Scientist: The target is a DUF6894 domain-containing protein from Microvirga, with this sequence: MPRYFFDTYDGERFFPDEEGQELEDTEAAKREAERALSDMARDGLPDGDQRSFIVSVRAEAGQVVLRAALSLVVEYPSRAQD

The starting nanobody, numbered sequentially along its chain, is: DVQLVESGGGLVQPGGSLRLSCAASGRTDSLAATGWFRQAPGKEREFVVAISRSGRTYDAVSLEGRFTISRDNAKNTVYLQINSLRPEDTAVYYCASRKSSIIVSANIWKRADYWGQGTLVTVSS

In silico complex, binder last:
């Protein structure tokens, strides 16, 4: 099975993946990245009006095969008038 | 095909210390990370701390440095050192292992691949 590496950014800290994991294909790696984004968002409630979570998936040869991001943006339209 | 066995629980006084062990056997080469959970009576199981095979750690923010995780790869064992024990630390402590290399979320650990049976820690005067 191919091995994929999941480098994560939780809006504050970057966590490189030095172990990797074996997954059937890139679609399986995409699903794992999407689950990780959802879990990070649930853990890390936003401190402000913007928060971004990023997962970069690297193949064993080192190339990034996909990146996925989940962003929260809060807007206050009435404040923009003031 | 992976077995996790916790040990080291017991009765301790407030302010005391314990070291818990999680010994892994079987096909342990597939495991990328090990974590600890605890469950107090009547409460949800909560994430404590995790360590990857390479030694990266991720802890619950509220633990205030009282919990230290380490590993001995030669023994396939992960340790949890608990210092300055408080009555609210009374719980059954579980170790869990993941084939996944992603350790940075308490919620992701709810999907752990293997679980131990638990070891009871009781803190009382």
């Amino acid at each position: 099975m191919p091995r994929y590496f999941f480098d994560t950014y939780d809006g504050e800290r970057f966590f490189p993946d030095e172990e990797g994991q074996e997954l059937e294909d890139t679609e399986a790696a995409k699903r794992e990245a999407e689950r990780a984004l959802s879990d990070m968002a649930r853990d890390g409630l936003p401190d402000g009006d913007q928060r971004s979570f990023i997962v970069s998936v690297r193949a064993e040869a080192g190339q990034v095969v996909l990146r996925a991001a989940l962003s929260l943006v809060v807007e206050y339209p009435s404040r923009a008038q003031d | 095909d992976v077995q996790l066995v916790e040990s080291g629980g017991g009765l301790v006084q407030p302010g005391g210390s314990l070291r818990l062990s999680c010994a892994a056997s079987g096909r342990t080469d597939s495991l990328a990370a090990t974590g600890w959970f605890r469950q107090a009576p009547g409460k949800e199981r909560e994430f404590v701390v995790a360590i990857s095979r390479s030694g990266r750690t991720y802890d619950a923010v509220s633990l205030e440095g009282r919990f230290t995780i380490s590993r001995d790869n030669a023994k396939n064992t992960v340790y949890l050192q608990i210092n300055s024990l408080r009555p609210e630390d009374t719980a059954v402590y579980y170790c869990a292992s993941r084939k996944s290399s992603i350790i940075v979320s308490a919620n992701i650990w709810k999907r752990a691949d293997y679980w131990g049976q638990g070891t009871l820690v009781t803190v009382s005067s």

Colleague: All structures and binding effects here are computed estimates that would need confirming by experiment.

Scientist: In the binder's CDR2, Arg56 forms salt bridges with target Asp17 and Glu19 and hydrogen-bonds to the Pro16 backbone. Does Arg56 to Ser retain, exceed or fall short of the starting binding?

Colleague: It is predicted to exceed it, so Ser56 carries forward. The serine only grazes Pro16, but binder Arg53 now pairs with Glu19, while binder Ser54 loses a hydrogen bond there and packs against target Glu18. Arg53 may compensate, making the long side chain at 56 dispensable.

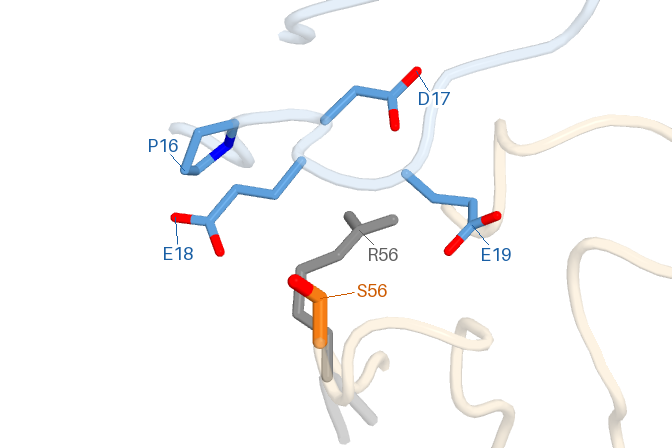
Arg56 to Ser beside target Pro16, Asp17, Glu18 and Glu19, with the old side chain gray, the new one orange and target residues blue. In every panel, a dashed line is a polar contact in that particular model; some don't hold up in repeat predictions, and the text doesn't count them.

Scientist: Binder Asp59, also in CDR2, just brushes target Arg13. Would Asp59 to His be an upgrade?

Colleague: More of a wash in the predictions, so Asp stays. Histidine makes no lasting target contact, and there was probably little to lose.

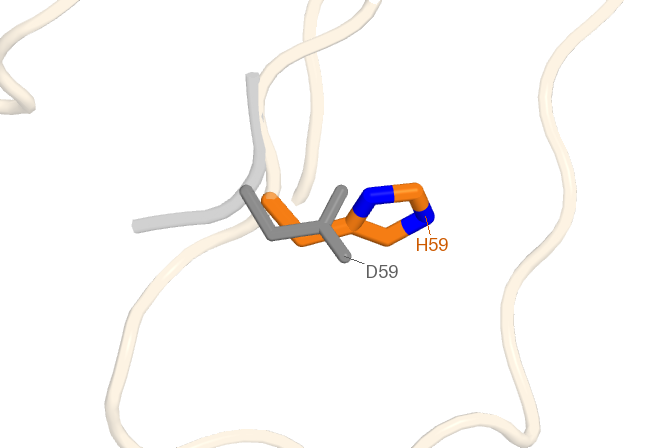
Asp59 to His, with no target residue near enough to draw.

Scientist: Ala32 in CDR1 lightly touches target Glu19. How does Ala32 to Asn alter the interaction?

Colleague: The modelled interaction is diminished. Asparagine packs against Glu19, but binder Ser54 stops packing on Glu18 and Glu19. The larger residue may disturb the fit against this target loop.

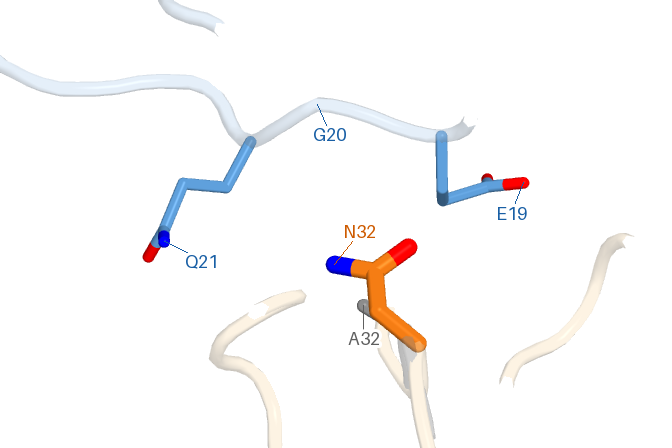
Ala32 to Asn beside target Glu19, Gly20 and Gln21.

Scientist: In CDR3, Ser105 lies against target Asp39 and Met40, hydrogen-bonding to the Asp39 backbone and to Asp43. How does Ser105 to Val change binding?

Colleague: It sharply erodes predicted binding. Valine only packs on Asp43, and more distant contacts go too, including binder Tyr58 against target Phe15. A branched side chain probably sits poorly this close to the target's helix.

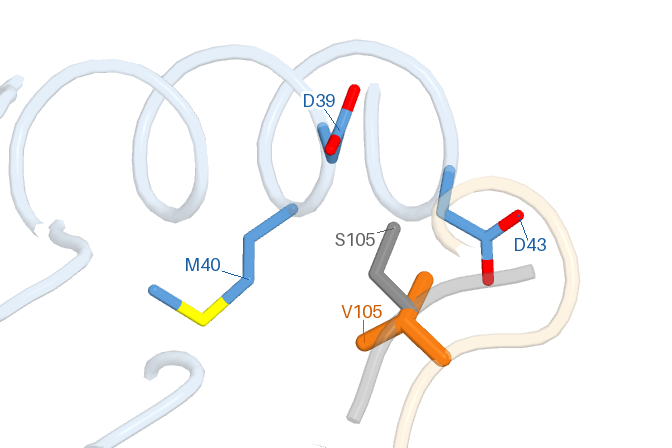
Ser105 to Val beside target Asp39, Met40 and Asp43.

Scientist: What does Ser105 to Lys do, in place of that same hydrogen-bonding serine?

Colleague: It greatly weakens predicted binding. Lysine loses the serine's contacts and ends up near target Arg51, which is also positive. Binder Ser52 and Arg53 gain hydrogen bonds to target Glu19, but Tyr58 again leaves Phe15. Together with valine, this suggests limited room at 105.

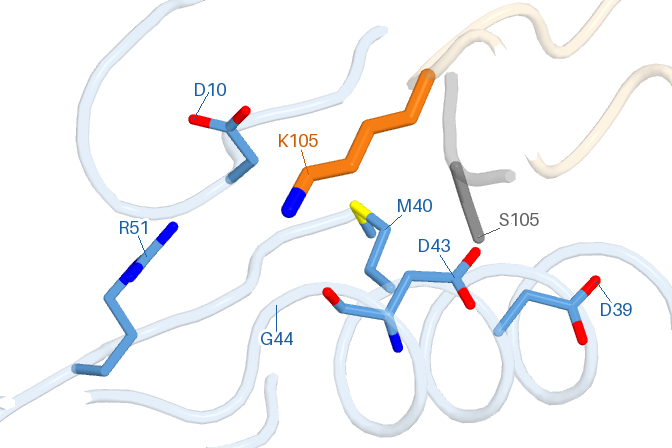
Ser105 to Lys among target Asp10, Asp39, Met40, Asp43 and Arg51.

Scientist: Ser101 in CDR3 hydrogen-bonds to target Asp17 and Gln21 and rests on Glu19 and Gly20. How does Ser101 to Tyr compare with the best design so far?

Colleague: Its predicted binding falls far short. Tyrosine packs against Asp17, Glu19 and Gln21 but makes neither hydrogen bond. A small hydroxyl side chain seems to fit this polar loop in a way the ring cannot.

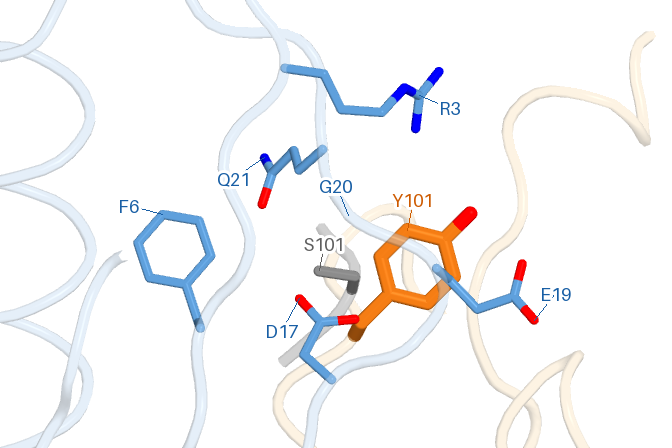
Ser101 to Tyr near target Asp17, Glu19, Gly20 and Gln21.

Scientist: Suppose we swap Asp59 to Glu, lengthening the binder residue that skims target Arg13. Is that an upgrade?

Colleague: No, the predictions make it a wash, and Asp stays. Despite its reach, glutamate finds no stable target contact. As with histidine, this position seems to matter little in the present design.

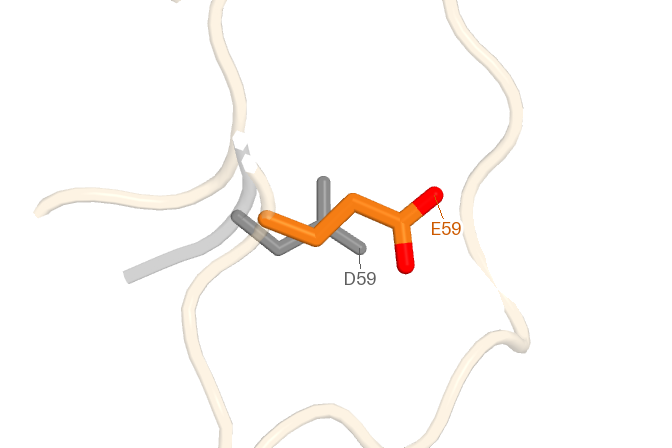
Asp59 to Glu, with no target residue within drawing range.

Scientist: Now take Ser52 to Thr, Arg53 to Lys, Tyr58 to Trp and Ser105 to Gly together. In CDR2, Ser52 grazes target Glu19, Arg53 forms a salt bridge with it, and Tyr58 lies on Phe15. Ser105 has its hydrogen bonds to the target helix. How is the interaction altered?

Colleague: It is enhanced in the predictions, and all four carry forward. Thr52 packs on Phe15 and Glu19 and hydrogen-bonds to the latter, while Trp58 covers Asp10, Arg13 and Phe15. Lys53 and Gly105 hardly touch the target. Binder Ser54 trades packing for a hydrogen bond to Glu19, Ser56 meets Phe15, and Asp59 gains a backbone hydrogen bond with Arg13. A closer CDR2 fit may outweigh the lost contacts, though no single mutation can take the credit.

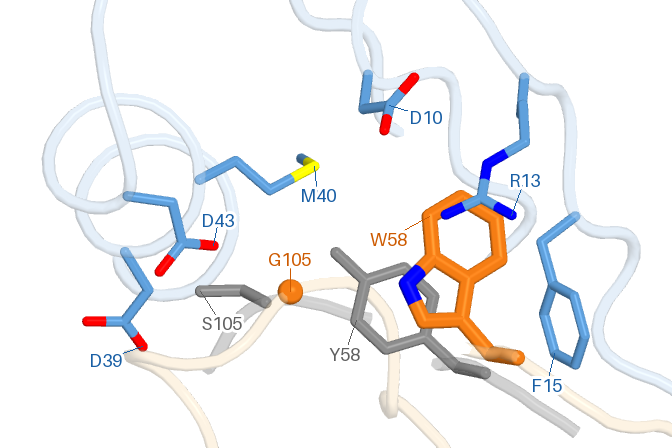
Tyr58 to Trp and Ser105 to Gly, with target Asp10, Arg13, Phe15, Asp39, Met40 and Asp43.

Scientist: Arg98 in CDR3 has no steady contact with the target. How does Arg98 to Lys change binding?

Colleague: It boosts predicted binding, so Lys98 is kept. Lysine has no steady contact either, although binder Asn107 shifts a hydrogen bond from target Asp39 to Asp43. The effect may be indirect, and the contacts don't really explain it.

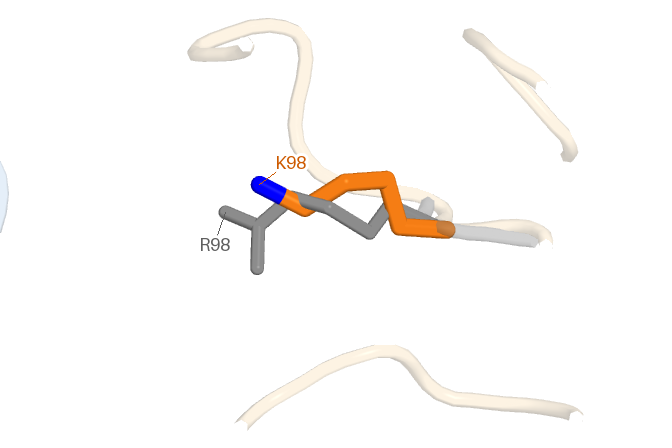
Arg98 to Lys, too far from the target for any of its residues to appear.

Scientist: Ser100 in CDR3 hydrogen-bonds to target Gln21. What does Ser100 to Trp do?

Colleague: It weakens predicted binding considerably. Tryptophan packs on Gln21 and Glu32, but binder positions 100 and 101 both lose their hydrogen bonds to Gln21, and binder Val104 leaves target Thr8. The bulky ring probably nudges CDR3 out of place.

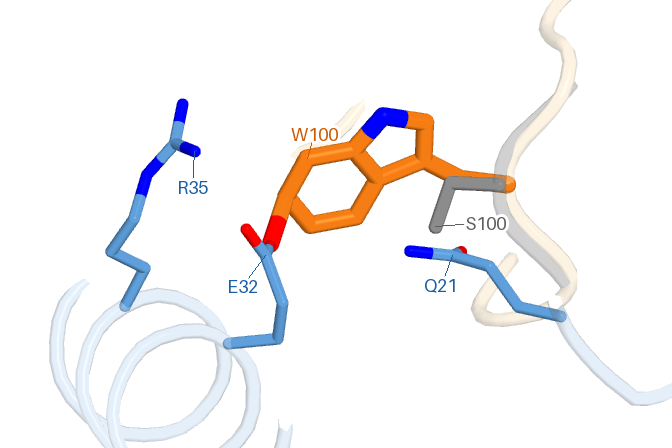
Ser100 to Trp beside target Gln21, Glu32 and Arg35.

Scientist: Binder Trp58 spans target Asp10, Arg13 and Phe15. Does Trp58 to Leu retain, exceed or fall short of the best design so far?

Colleague: It falls short in predicted binding. Leucine manages only a light touch on Arg13. This patch seems to need a broad aromatic face, which can lie against both a phenyl ring and an arginine.

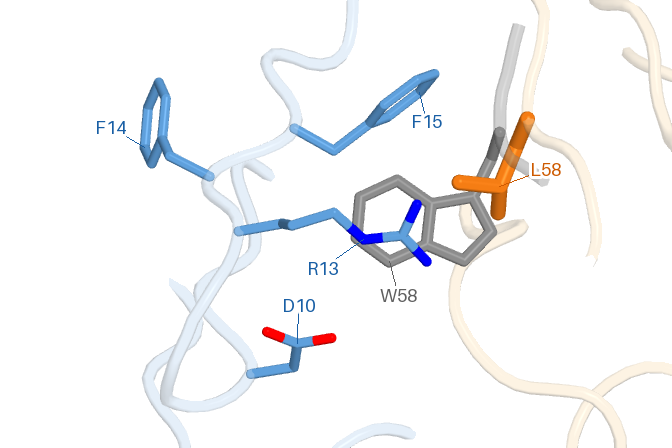
Trp58 to Leu near target Asp10, Arg13, Phe14 and Phe15.

Scientist: Consider Ser100 to Arg, Ser101 to Val, Ala106 to Leu and Asn107 to Val, all in CDR3. Both serines hydrogen-bond to target Gln21, and Ser101 also to Asp17. Ala106 bonds to Asp43 through its backbone, while Asn107 packs on Asp39 and hydrogen-bonds to Arg42 and Asp43. Would that be an upgrade?

Colleague: No, a large predicted downgrade. The complex has no reliable modelled arrangement, so new contacts can't be described. Disrupting hydrogen bonds at both the target loop and helix is a plausible cause, but the individual effects can't be separated.

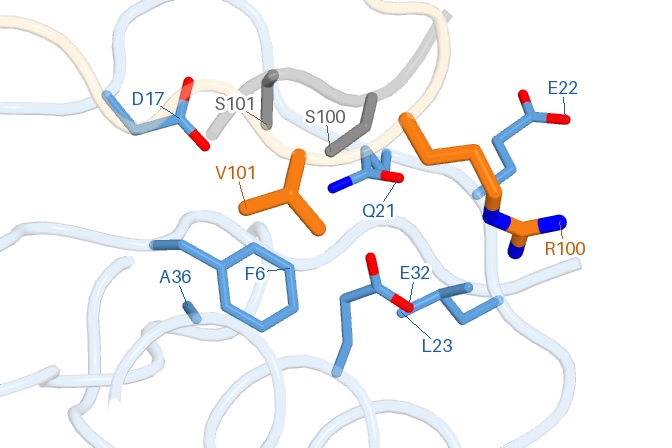
Ser100 to Arg and Ser101 to Val, with target Phe6, Asp17, Gln21, Glu32 and Ala36.

Scientist: Binder Ala32 now packs against target Glu19. How does Ala32 to Tyr alter the interaction?

Colleague: The predicted interaction is greatly diminished. Tyrosine lies on Gln21 instead of Glu19. Since asparagine also fared worse, this position probably needs to stay small.

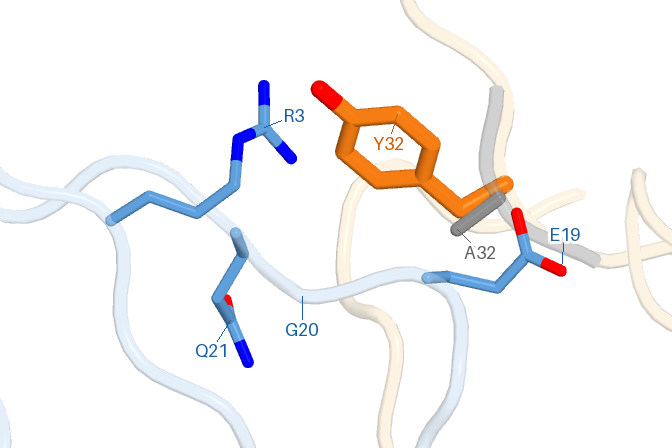
Ala32 to Tyr near target Arg3, Glu19, Gly20 and Gln21.

Scientist: Next come Asp59 to Glu, Ile103 to Leu, Ala106 to Asn and Arg111 to Ile. Asp59 now has a salt bridge and backbone hydrogen bond with target Arg13. In CDR3, Ile103 rests on Phe15, Ala106 bonds to Asp43, and Arg111 pairs with Asp39 while lying against the like-charged Arg35. How does binding change?

Colleague: Predicted binding erodes badly. Asn106 keeps the backbone bond and packs on Asp43, but Glu59, Leu103 and Ile111 only graze Arg13, Phe15 and Arg35, respectively. Binder Trp58 also leaves Asp10, and Ile108 leaves target Ala36. The lost salt bridges and looser packing may both contribute. Glu59 was neutral earlier, but that was before Asp59 engaged Arg13.

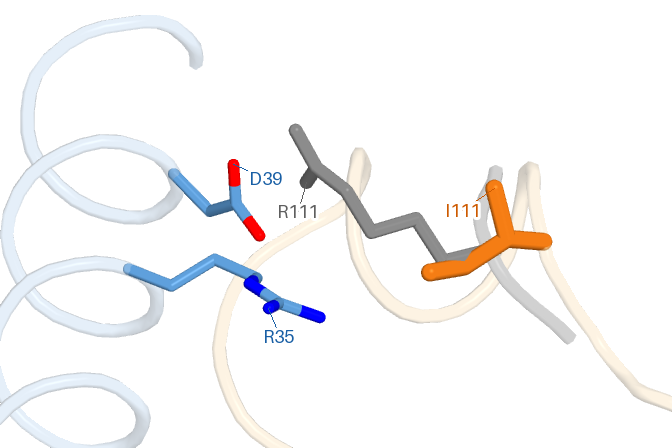
Arg111 to Ile beside target Arg35 and Asp39.

Scientist: What about Trp58 to Leu, Lys98 to Arg, Ile103 to Met and Ile108 to Leu? Trp58 covers target Asp10, Arg13 and Phe15, Lys98 has no steady contact, Ile103 meets Phe15, and Ile108 in CDR3 packs on Ala36 and Asp39.

Colleague: They weaken predicted binding by a wide margin. Leu58 keeps only Phe15 and Leu108 only Asp39, while Arg98 and Met103 make no lasting contact. Binder Thr52 and Ser56 lose Phe15, and Asp59 loses its backbone bond to Arg13. The packing around Phe15 seems to unravel. Leu58 and Arg98 each fared worse in single comparisons, so the isoleucine changes can't be judged alone.

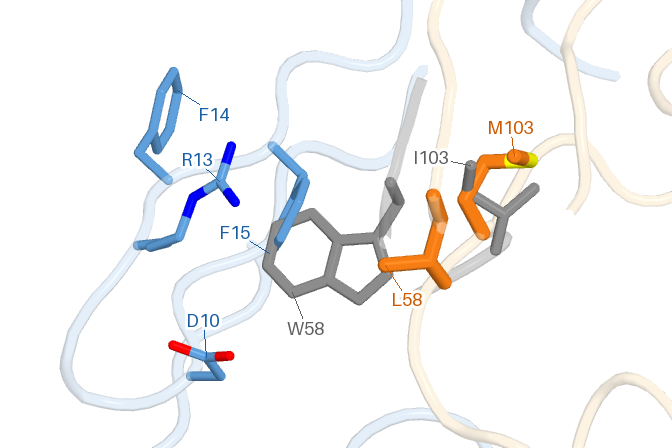
Trp58 to Leu and Ile103 to Met, with target Asp10, Arg13, Phe14 and Phe15.

Scientist: Take Ile102 to Phe, Asn107 to His, Ile108 to Arg and Arg111 to Tyr. Ile102 in CDR3 packs on target Phe6, Glu32 and Ala36. Asn107 holds Arg42 and Asp43, Ile108 lies on Ala36 and Asp39, and Arg111 pairs with Asp39. How does this variant compare with the best design so far?

Colleague: It falls well short in predicted binding. Phe102 trades Glu32 for Thr8, His107 keeps most contacts but loses the Arg42 backbone bond, and Tyr111 hardly reaches Asp39. Arg108 forms salt bridges with Glu32 and Asp39 but leaves Ala36. Binder Ser101 also loses Gly20 and its bond to Gln21, and Thr52 leaves Phe15. The added bulk may disturb the fit more than the new charge pairs help.

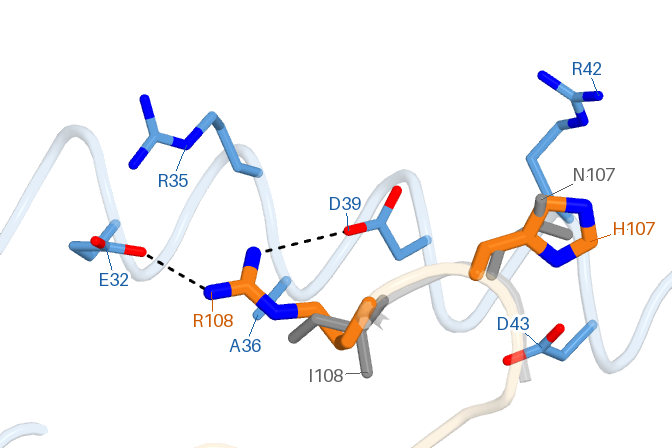
Asn107 to His and Ile108 to Arg along target Glu32, Arg35, Ala36, Asp39, Arg42 and Asp43.

Scientist: Which design is best overall?

Colleague: The one combining Ser52 to Thr, Arg53 to Lys, Arg56 to Ser, Tyr58 to Trp, Arg98 to Lys and Ser105 to Gly. It is predicted to bind far better than the start, with a confidently modelled interface. Its sequence is: DVQLVESGGGLVQPGGSLRLSCAASGRTDSLAATGWFRQAPGKEREFVVAITKSGSTWDAVSLEGRFTISRDNAKNTVYLQINSLRPEDTAVYYCASKKSSIIVGANIWKRADYWGQGTLVTVSS

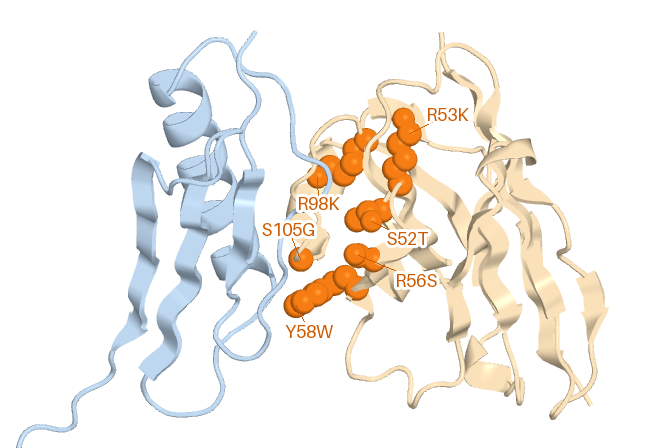
The whole final complex, with the target pale blue, the binder pale orange and side chains that differ from the start as orange spheres.

Scientist: So what does this target want from a binder?

Colleague: The predictions favor small hydroxyl side chains against its acidic loop: binder Thr52 and Ser54 at target Glu19, Ser100 at Gln21, and Ser101 at Asp17 and Gln21. They favor a broad aromatic at binder 58 over target Arg13 and Phe15, small residues at 32, 56 and 105, and lysine over arginine at 98.

The best model also has branched hydrophobic residues at binder 102 to 104 and 108, covering target Phe6, Thr8, Phe15 and Ala36. Binder Ala106 and Asn107 hydrogen-bond to target Asp43, Arg111 pairs with Asp39, and Asp59 with Arg13. These look worth preserving, though none is tested singly in this design, and Val104 is never changed.

The predictions argue against bulk at binder 32, 100, 101 and 105, and against giving up a snug, hydrogen-bonded fit for extra surface or another salt bridge.